Designing an antibody Fv against a Sphingomonas KTSC domain-containing protein

Target sequence: MRPKRLNSSIIDRVVFDDDAQTLLISFKQSGRYLYSGVPRAIYDALGKAASAGTYFNQCIKGQFPCRPERRRHRPGG

Starting design: VH: DVQLQESGPSLVKPSQTLSLTCSVTGDSISKFRYSWIRKFPGNRLEYMGYVFDKDDINYNPSLKSRISITRDTSKNQYYLDLNSVTTEDTATYYCANLARGYWGQGTLVTVSA VL: DIVLTQSPATLSVTPGNSVSLSCRASQSLIGLVHWYQQKSHESPRLLIKATNDRVSGIPSRFSGSGSGTDFTLSINSVETEDFGMYFCQQGHGGHYTFGGGTKLEIK

In silico complex, binder last:
């Protein structure tokens, strides 16, 4: 799924995987977190929100299983 | 499996503080918002509030002057204190993880002189 | 506060028939609606999350729809185990509210 940039002071971009029901959130200052069990409707609402950061704090934070996303290993890097 | 269990007194006198404990097994309470909900006689549900961490606690505005929800992550427990109770606080009290649909069995608390 | 008004308060139905339960919000929701079933002497059971996402293990005869202020729980071919209370719930602004409930009972 393609990354989507959001209008937010705390969120850089999100990637939603509809088959896995996962939402990967890249935060501007705290890294990336993978949220599981996220309905598509939540992802759609996040993308439509006037403030994606506010929507995250109200409707996502603390409500879905999440884990830090490890940085990808880069050969020769 | 995640299990939630309410514990505390079944009878509280008016003007006292109602204090309940929710014990959670199968998951860490630090990972999710955990809530208190009550059901009145007549089957009306009222959301009371949640705790997530020290900076993310939310209370029903109608209860805000008398409610406190706290947690102890080392015991994997969270707590309800409701001050200055009246007979109108008689209800079945539930602890819950609403987003994941996990509920305790509920505990009936009667407020009576 | 956002008020959720459920209608009807009581719905009498013969098993095998289909029904729709209404939940109306006092203002447009950017958050979504969740649906719960509660049978006598049991804890509430989550049926539908996020308006239309049926929880794993919930029979396919249950479905949810709606947007804005109007939301619906539909039950195709009601079975005897479906009788009980149904509540809608929303979490707009982090402040959750429940509807007043609809009692589904045998006709």
């Amino acid at each position: 799924m393609r990354p989507k940039r959001l209008n937010s002071s705390i969120i850089d971009r999100v990637v939603f995987d509809d088959d896995a029901q996962t939402l990967l959130i890249s935060f501007k200052q705290s890294g990336r977190y993978l949220y599981s069990g996220v309905p598509r409707a939540i992802y759609d609402a996040l993308g439509k929100a006037a403030s994606a950061g506010t929507y995250f704090n109200q409707c996502i934070k603390g409500q879905f299983p999440c884990r830090p996303e490890r940085r990808r290993h880069r050969p020769g890097g | 499996d995640v299990q939630l269990q309410e514990s505390g007194p079944s009878l509280v006198k008016p003007s006292q503080t109602l204090s309940l404990t929710c014990s959670v097994t199968g998951d860490s309470i630090s990972k999710f918002r955990y809530s208190w909900i009550r059901k009145f006689p007549g089957n009306r549900l009222e959301y009371m509030g949640y705790v997530f961490d020290k900076d993310d606690i939310n209370y029903n505005p109608s209860l805000k002057s008398r409610i406190s929800i706290t947690r102890d992550t080392s015991k994997n427990q969270y707590y309800l204190d409701l001050n200055s109770v009246t007979t109108e606080d008689t209800a079945t009290y539930y602890c819950a993880n609403l987003a994941r649909g996990y509920w305790g069995q509920g505990t009936l608390v009667t407020v009576s002189a | 506060d956002i008020v959720l008004t459920q209608s009807p308060a009581t719905l009498s139905v013969t098993p095998g028939n289909s029904v729709s339960l209404s939940c109306r919000a006092s203002q447009s929701l950017i958050g979504l609606v969740h649906w719960y079933q509660q049978k006598s002497h049991e804890s509430p059971r989550l049926l539908i999350k996020a308006t239309n996402d049926r929880v794993s293990g919930i029979p396919s005869r249950f479905s949810g729809s709606g947007s804005g202020t109007d939301f619906t729980l539909s039950i195709n071919s009601v079975e005897t185990e479906d009788f009980g209370m149904y509540f809608c719930q929303q979490g707009h602004g982090g402040h959750y509210t429940f509807g007043g409930g609809t009692k589904l009972e045998i006709k």

The starting Fv sits with its heavy chain on the target's K61–P65 loop, where H:F32 and H:F52 pack and H:R33 hydrogen-bonds to the backbone. Its light chain covers P39 and the helical residues A41 and I42, and hydrogen-bonds to Q63 through L:Y96. H: and L: mark the binder's heavy and light chains, while target residues have no prefix. Numbering is sequential along each chain.

All structures and binding effects here are computed, not measured. Each variant is built on the baseline, the best design so far, and compared with it.

1. H:A99 in CDR-H3 packs on Q63, L:L32 in CDR-L1 on A41 and I42, and L:D53 in CDR-L2 on P39. What do H:A99M, L:L32N and L:D53T do together? Result: The variant is predicted to bind better and becomes the baseline. Methionine reaches F64 as well as Q63, threonine stays on P39, and asparagine only grazes the target, while L:A50 gains I42. Added nonpolar contact and one less charge beside proline may both help.

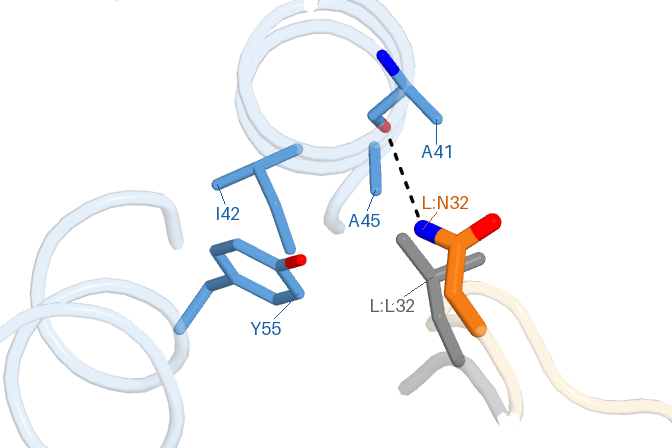
L:L32N near A41, I42, A45 and Y55, with the old side chain gray, the new one orange and target residues blue. In every panel, a dashed line is a polar contact in that particular model; only those that persist from model to model count as bonds in the text.

2. L:I30 in CDR-L1 brushes A45 and A49, and L:H92 in CDR-L3 has no lasting contact. How do L:I30L and L:H92E fare? Result: The pair is predicted to strengthen binding and joins the baseline. Leucine packs on A45, A49 and Y55, glutamate skims Q58 and C59, and L:N32 gains C59. Leucine's shape probably suits this nonpolar patch, though neither edit is tested alone.

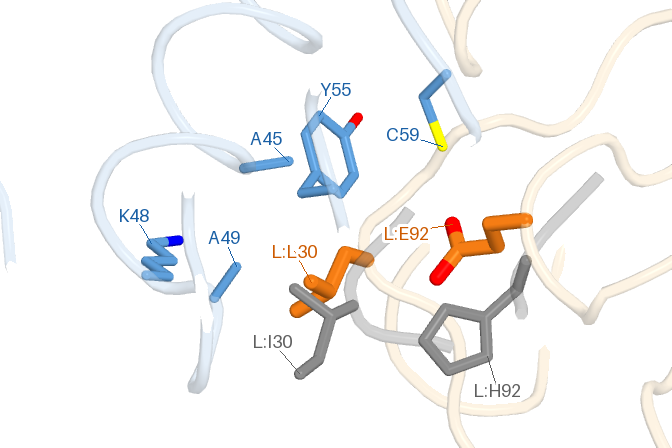
L:I30L and L:H92E with A45, K48, A49, Y55 and C59.

3. H:F32 in CDR-H1 lies on Q63, F64 and P65, L:L30 on A45, A49 and Y55, and L:T53 on P39. What follows from H:F32A, L:L30V and L:T53V? Result: Predicted binding is far worse, so the baseline stays. No reliable pose emerges, perhaps because two hydrophobic anchors shrink at once.

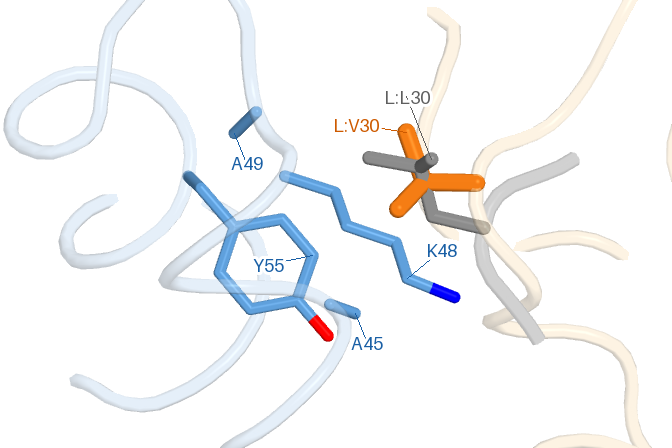
L:L30V with A45, K48, A49 and Y55.

4. H:D56 in CDR-H2 grazes K61, L:N32 packs on C59, and L:G91 in CDR-L3 brushes Q58 and C59. What about H:D56Y, L:N32G and L:G91Y? Result: Predicted binding is about the same, and the edits are not kept. H:Y56 packs on K61 and L:Y91 on I42 and C59, while L:G32 loses contact. The light-chain ring may simply replace what asparagine supplied.

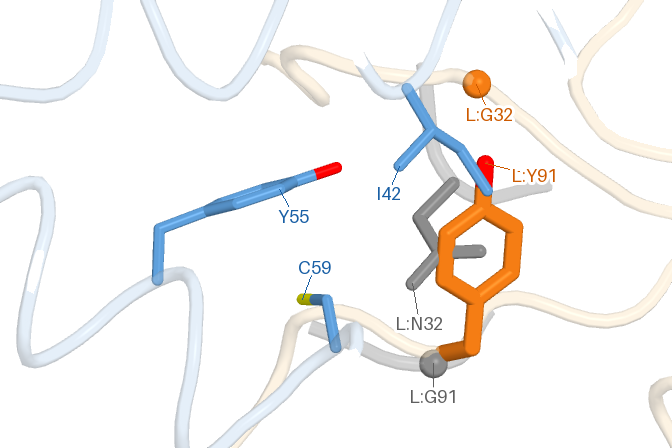
L:G91Y and L:N32G with I42, Y55 and C59.

5. H:K31 in CDR-H1 skims G62, H:F32 covers Q63 to P65, and L:A50 in CDR-L2 meets P39 and I42. How does the Fv respond to H:K31L, H:F32I and L:A50Y? Result: It is predicted to bind far worse, and the baseline holds. Leucine still skims G62, isoleucine misses Q63, and tyrosine adds A41, but H:M99 loses F64 and L:N32 loses C59. Losing the flat ring, or crowding at L:50, may disturb the fit.

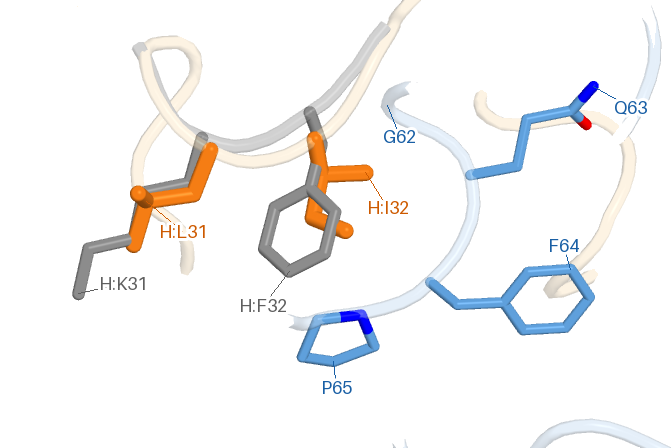
H:F32I and H:K31L with G62, Q63, F64 and P65.

6. H:R33 in CDR-H1 hydrogen-bonds to the backbone of N57, Q58, K61 and G62, and H:F52 in CDR-H2 packs on K61 and G62. What happens with H:R33L and H:F52T? Result: The edits are predicted to weaken binding greatly and are dropped. The complex has no dependable pose. Leucine cannot offer arginine's side-chain hydrogen bonds, and threonine covers less surface than a ring, so both may contribute.

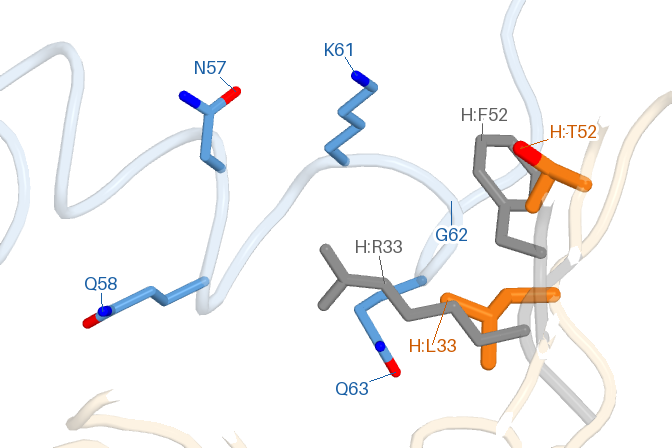
H:R33L and H:F52T with N57, Q58, K61, G62 and Q63.

7. H:D56 lightly touches K61, L:N32 rests on C59, and L:G94 in CDR-L3 grazes Q58. What is the effect of H:D56E, L:N32M and L:G94E? Result: The variant is predicted to bind worse and is set aside. Methionine packs on I42 and C59, H:E56 only brushes N57 and K61, and L:E94 makes no stable contact. CDR-L3 may need glycine's flexibility, but the contacts leave the cause open.

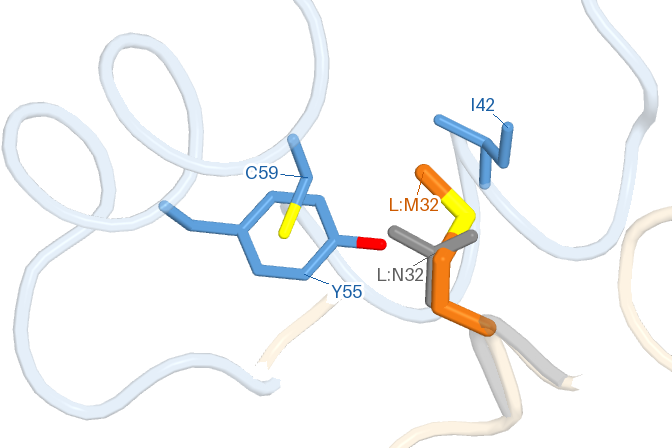
L:N32M with I42, Y55 and C59.

8. H:F32 packs on Q63 to P65, and H:F52 on K61 and G62. Where do H:F32Q and H:F52S lead? Result: Predicted binding is far weaker, leaving the baseline in place. Glutamine hydrogen-bonds to the F64 backbone, serine just reaches G62, and L:L30 loses A45. One hydrogen bond apparently cannot replace the packing of two rings.

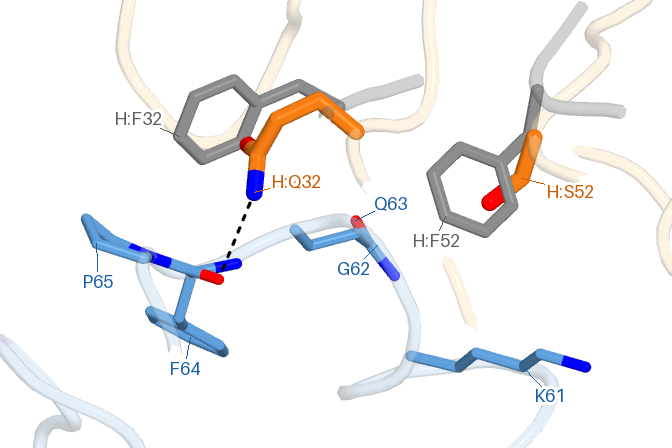
H:F32Q and H:F52S with the K61–P65 loop.

9. H:F52 lies against K61 and G62, and L:Y96 in CDR-L3 hydrogen-bonds to Q63. How do H:F52Y and L:Y96P compare? Result: Predicted binding hardly changes, and neither edit is kept. Tyrosine preserves the ring's contacts, while proline loses the bond to Q63, which therefore seems dispensable here.

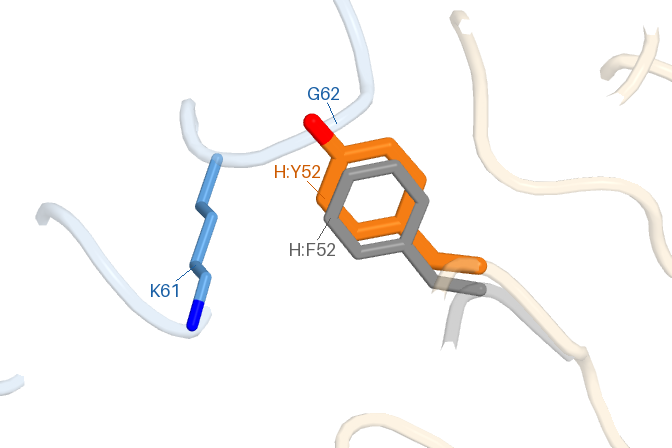
H:F52Y with K61 and G62.

10. H:D56 brushes K61, and L:T53 packs on P39. What comes of H:D56Y with L:T53E? Result: The pair is predicted to bind far worse and is discarded. The pose shifts: glutamate stays on P39 and hydrogen-bonds to Q21, tyrosine only grazes N57, and packing on Q63 by H:F32 and on C59 by L:N32 disappears. Since variant 4 tolerates H:D56Y, the long acidic side chain is the likelier cause.

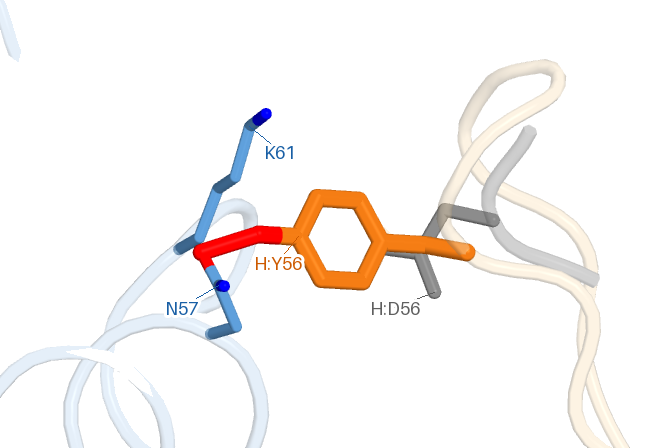
H:D56Y with N57 and K61.

11. H:F32 covers Q63 to P65, and the framework residue L:K49 packs on P39. What do H:F32Y and L:K49L do? Result: Binding is predicted to stay about level, and the baseline is unchanged. Tyrosine keeps F64 and P65, though not Q63, and leucine keeps P39. A ring at H:32 seems sufficient, and lysine's charge looks unnecessary.

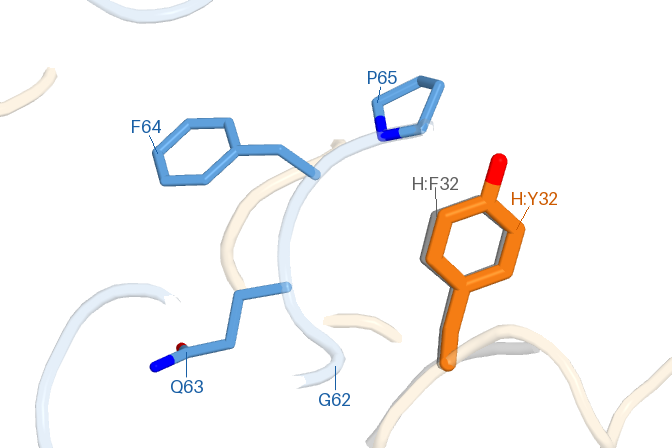
H:F32Y with G62, Q63, F64 and P65.

12. H:K31 grazes G62, H:F32 packs on Q63 to P65, and L:K49 on P39. How do H:K31R, H:F32N and L:K49L fare? Result: They are predicted to weaken binding and are not adopted. Arginine and asparagine only brush G62, while leucine holds P39. Variant 11 tolerates L:K49L, so losing the ring against F64 and P65 is the probable cost.

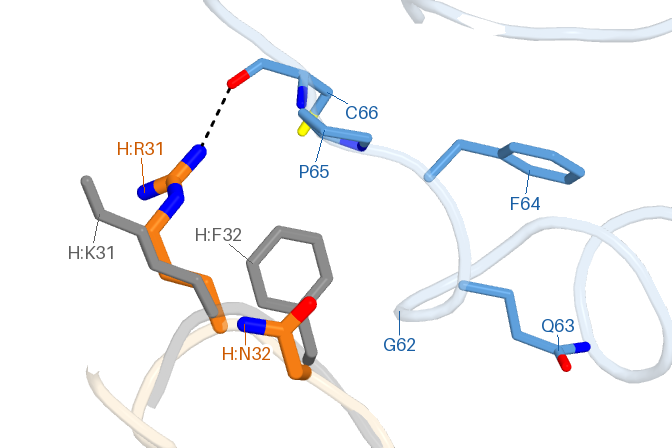
H:F32N and H:K31R with target residues G62 to C66.

13. Neither L:G31 in CDR-L1 nor L:G93 in CDR-L3 keeps a contact with the target. What happens with L:G31A and L:G93I? Result: This variant is predicted to bind better and becomes the baseline. Alanine packs on A41, and isoleucine skims Q58. Elsewhere, H:D53 forms a salt bridge with K61, L:N32 hydrogen-bonds to Y55, and the L:G91 backbone bonds to Q58. Replacing the glycines may steady both loops in a favorable shape.

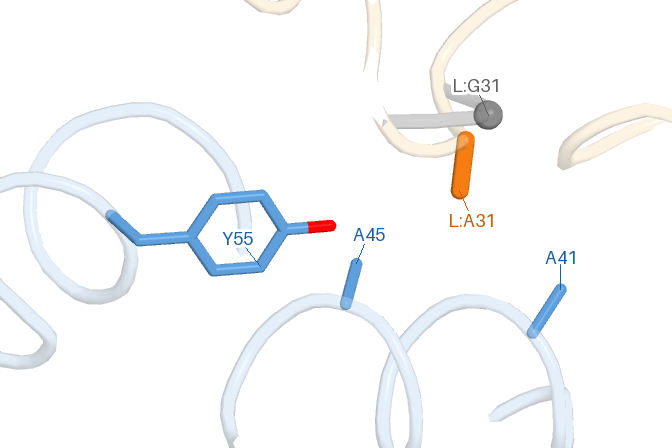
L:G31A with A41, A45 and Y55.

14. L:A31 packs on A41, and the L:G91 backbone hydrogen-bonds to Q58. What follows from L:A31N and L:G91A? Result: Predicted binding is far worse, so both edits are dropped. Asparagine keeps its packing and adds hydrogen bonds to Y55 and the A41 backbone, while alanine retains the bond to Q58. These contacts do not explain the loss.

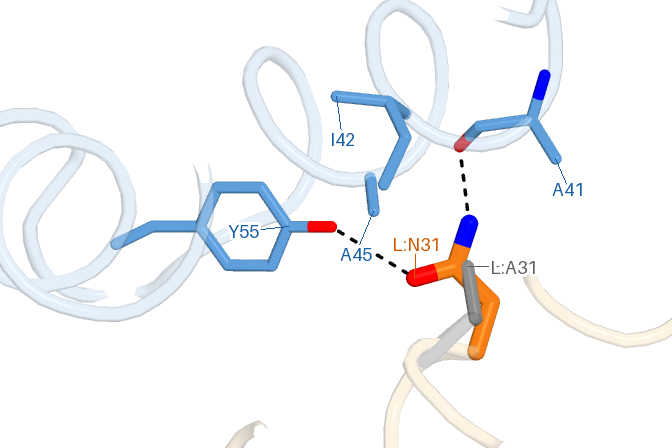
L:A31N with A41, I42, A45 and Y55.

15. H:F32 rests on F64 and P65, H:F52 on K61 and G62, and L:I93 brushes Q58. What about H:F32Y, H:F52Y and L:I93R? Result: The variant is predicted to bind about as well and does not replace the baseline. All three positions keep their contacts, although H:D56 loses K61 and L:G91 loses its bond to Q58. Either aromatic residue again appears to serve.

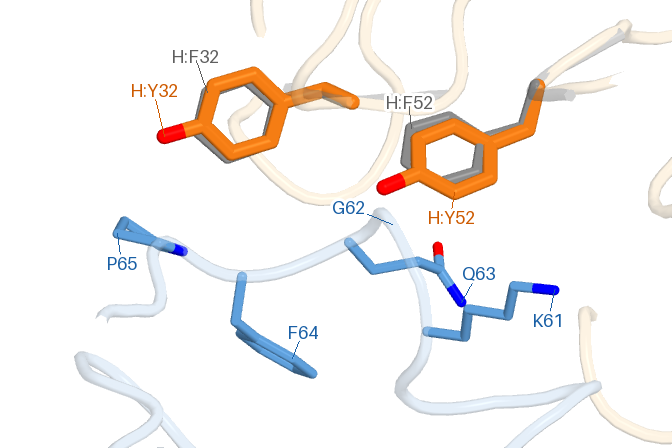
H:F32Y and H:F52Y with the K61–P65 loop.

16. L:G91 bonds to Q58 through its backbone, and L:E92 packs on Y55 and C59. What is the effect of L:G91Y and L:E92H? Result: The edits are predicted to weaken binding, and the baseline stands. Tyrosine packs on C59 and histidine on Y55, but the backbone bonds from L:91 and L:G94 to Q58 vanish. Variant 4 tolerates L:G91Y alongside L:N32G, so the ring may need that extra room, or histidine may be responsible.

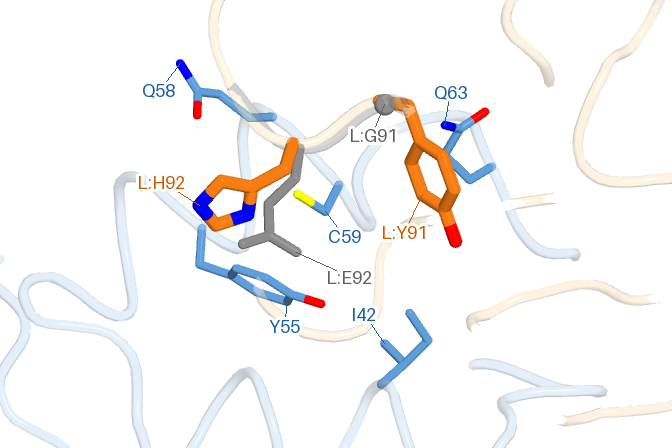
L:E92H and L:G91Y with I42, Y55, Q58, C59 and Q63.

17. H:M99 packs on Q63 and F64, L:L30 on A45, A49 and Y55, and L:I93 grazes Q58. How does the Fv respond to H:M99E, L:L30W and L:I93S? Result: It is predicted to bind far worse, and the edits are discarded. No trustworthy pose is found. A charge beside F64 or an oversized ring at L:30 could each be to blame.

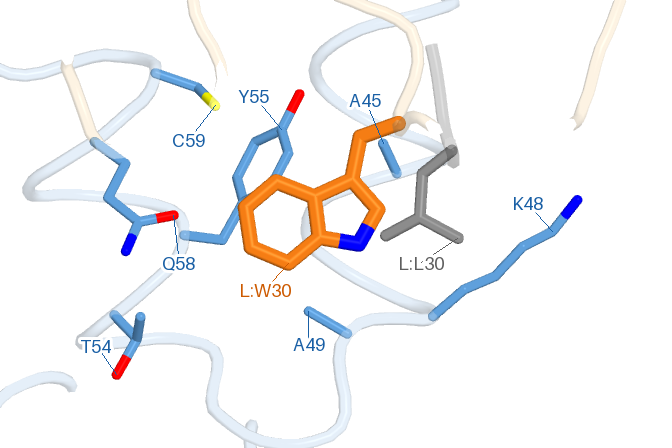
L:L30W with A45, K48, A49, T54, Y55, Q58 and C59.

18. H:R33 hydrogen-bonds to the backbone of N57, Q58, K61 and G62, while H:R100 in CDR-H3 skims Q63. What do H:R33D and H:R100K do? Result: They are predicted to weaken binding sharply and are not kept. Aspartate retains the packing and backbone-to-backbone bond at G62 but loses the other three bonds, and lysine loses contact. Those bonds probably matter most, since a short acid cannot donate hydrogen bonds to backbone carbonyls as arginine does.

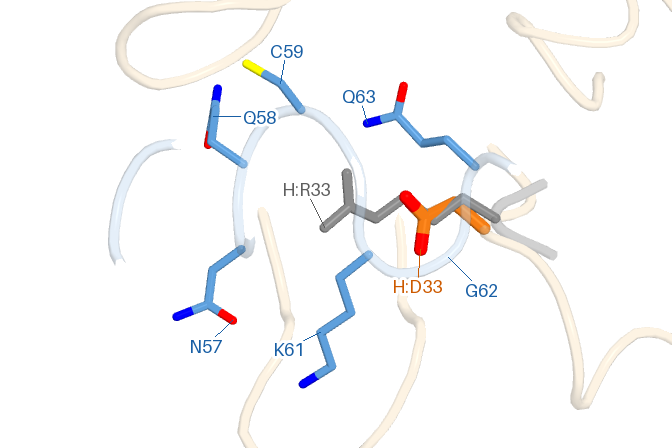
H:R33D with N57, Q58, C59, K61, G62 and Q63.

The best design is variant 13, carrying H:A99M, L:I30L, L:G31A, L:L32N, L:D53T, L:H92E and L:G93I. It is predicted to bind far better than the start, with a confidently modelled interface.

Final design: VH: DVQLQESGPSLVKPSQTLSLTCSVTGDSISKFRYSWIRKFPGNRLEYMGYVFDKDDINYNPSLKSRISITRDTSKNQYYLDLNSVTTEDTATYYCANLMRGYWGQGTLVTVSA VL: DIVLTQSPATLSVTPGNSVSLSCRASQSLLANVHWYQQKSHESPRLLIKATNTRVSGIPSRFSGSGSGTDFTLSINSVETEDFGMYFCQQGEIGHYTFGGGTKLEIK

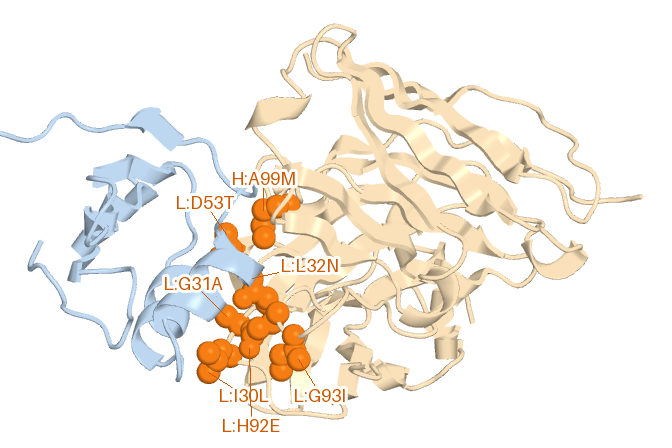
The whole final complex, with the target pale blue, the binder pale orange and side chains that differ from the start as orange spheres.

What does this target want from a binder? Every variant combines edits, so preferences at single positions are inferences. Around the K61–P65 loop, the predictions favor arginine at H:33 to bond with the backbone, phenylalanine or tyrosine at H:32 and H:52, and methionine at H:99 against Q63 and F64. On the helical surface, they favor leucine at L:30 over A45, A49 and Y55, alanine at L:31 against A41, and asparagine at L:32 and glutamate at L:92 beside Y55 and C59. Glycines at L:91 and L:94 bond to Q58 through their backbones, and the small, uncharged L:A50 and L:T53 suit P39.

The predictions argue against replacing H:R33, removing the heavy-chain rings, placing an acid at L:53 or H:99, and enlarging L:A31 or L:A50. An added hydrogen bond does not by itself improve predicted binding, and the favored designs add contacts while keeping the existing anchors.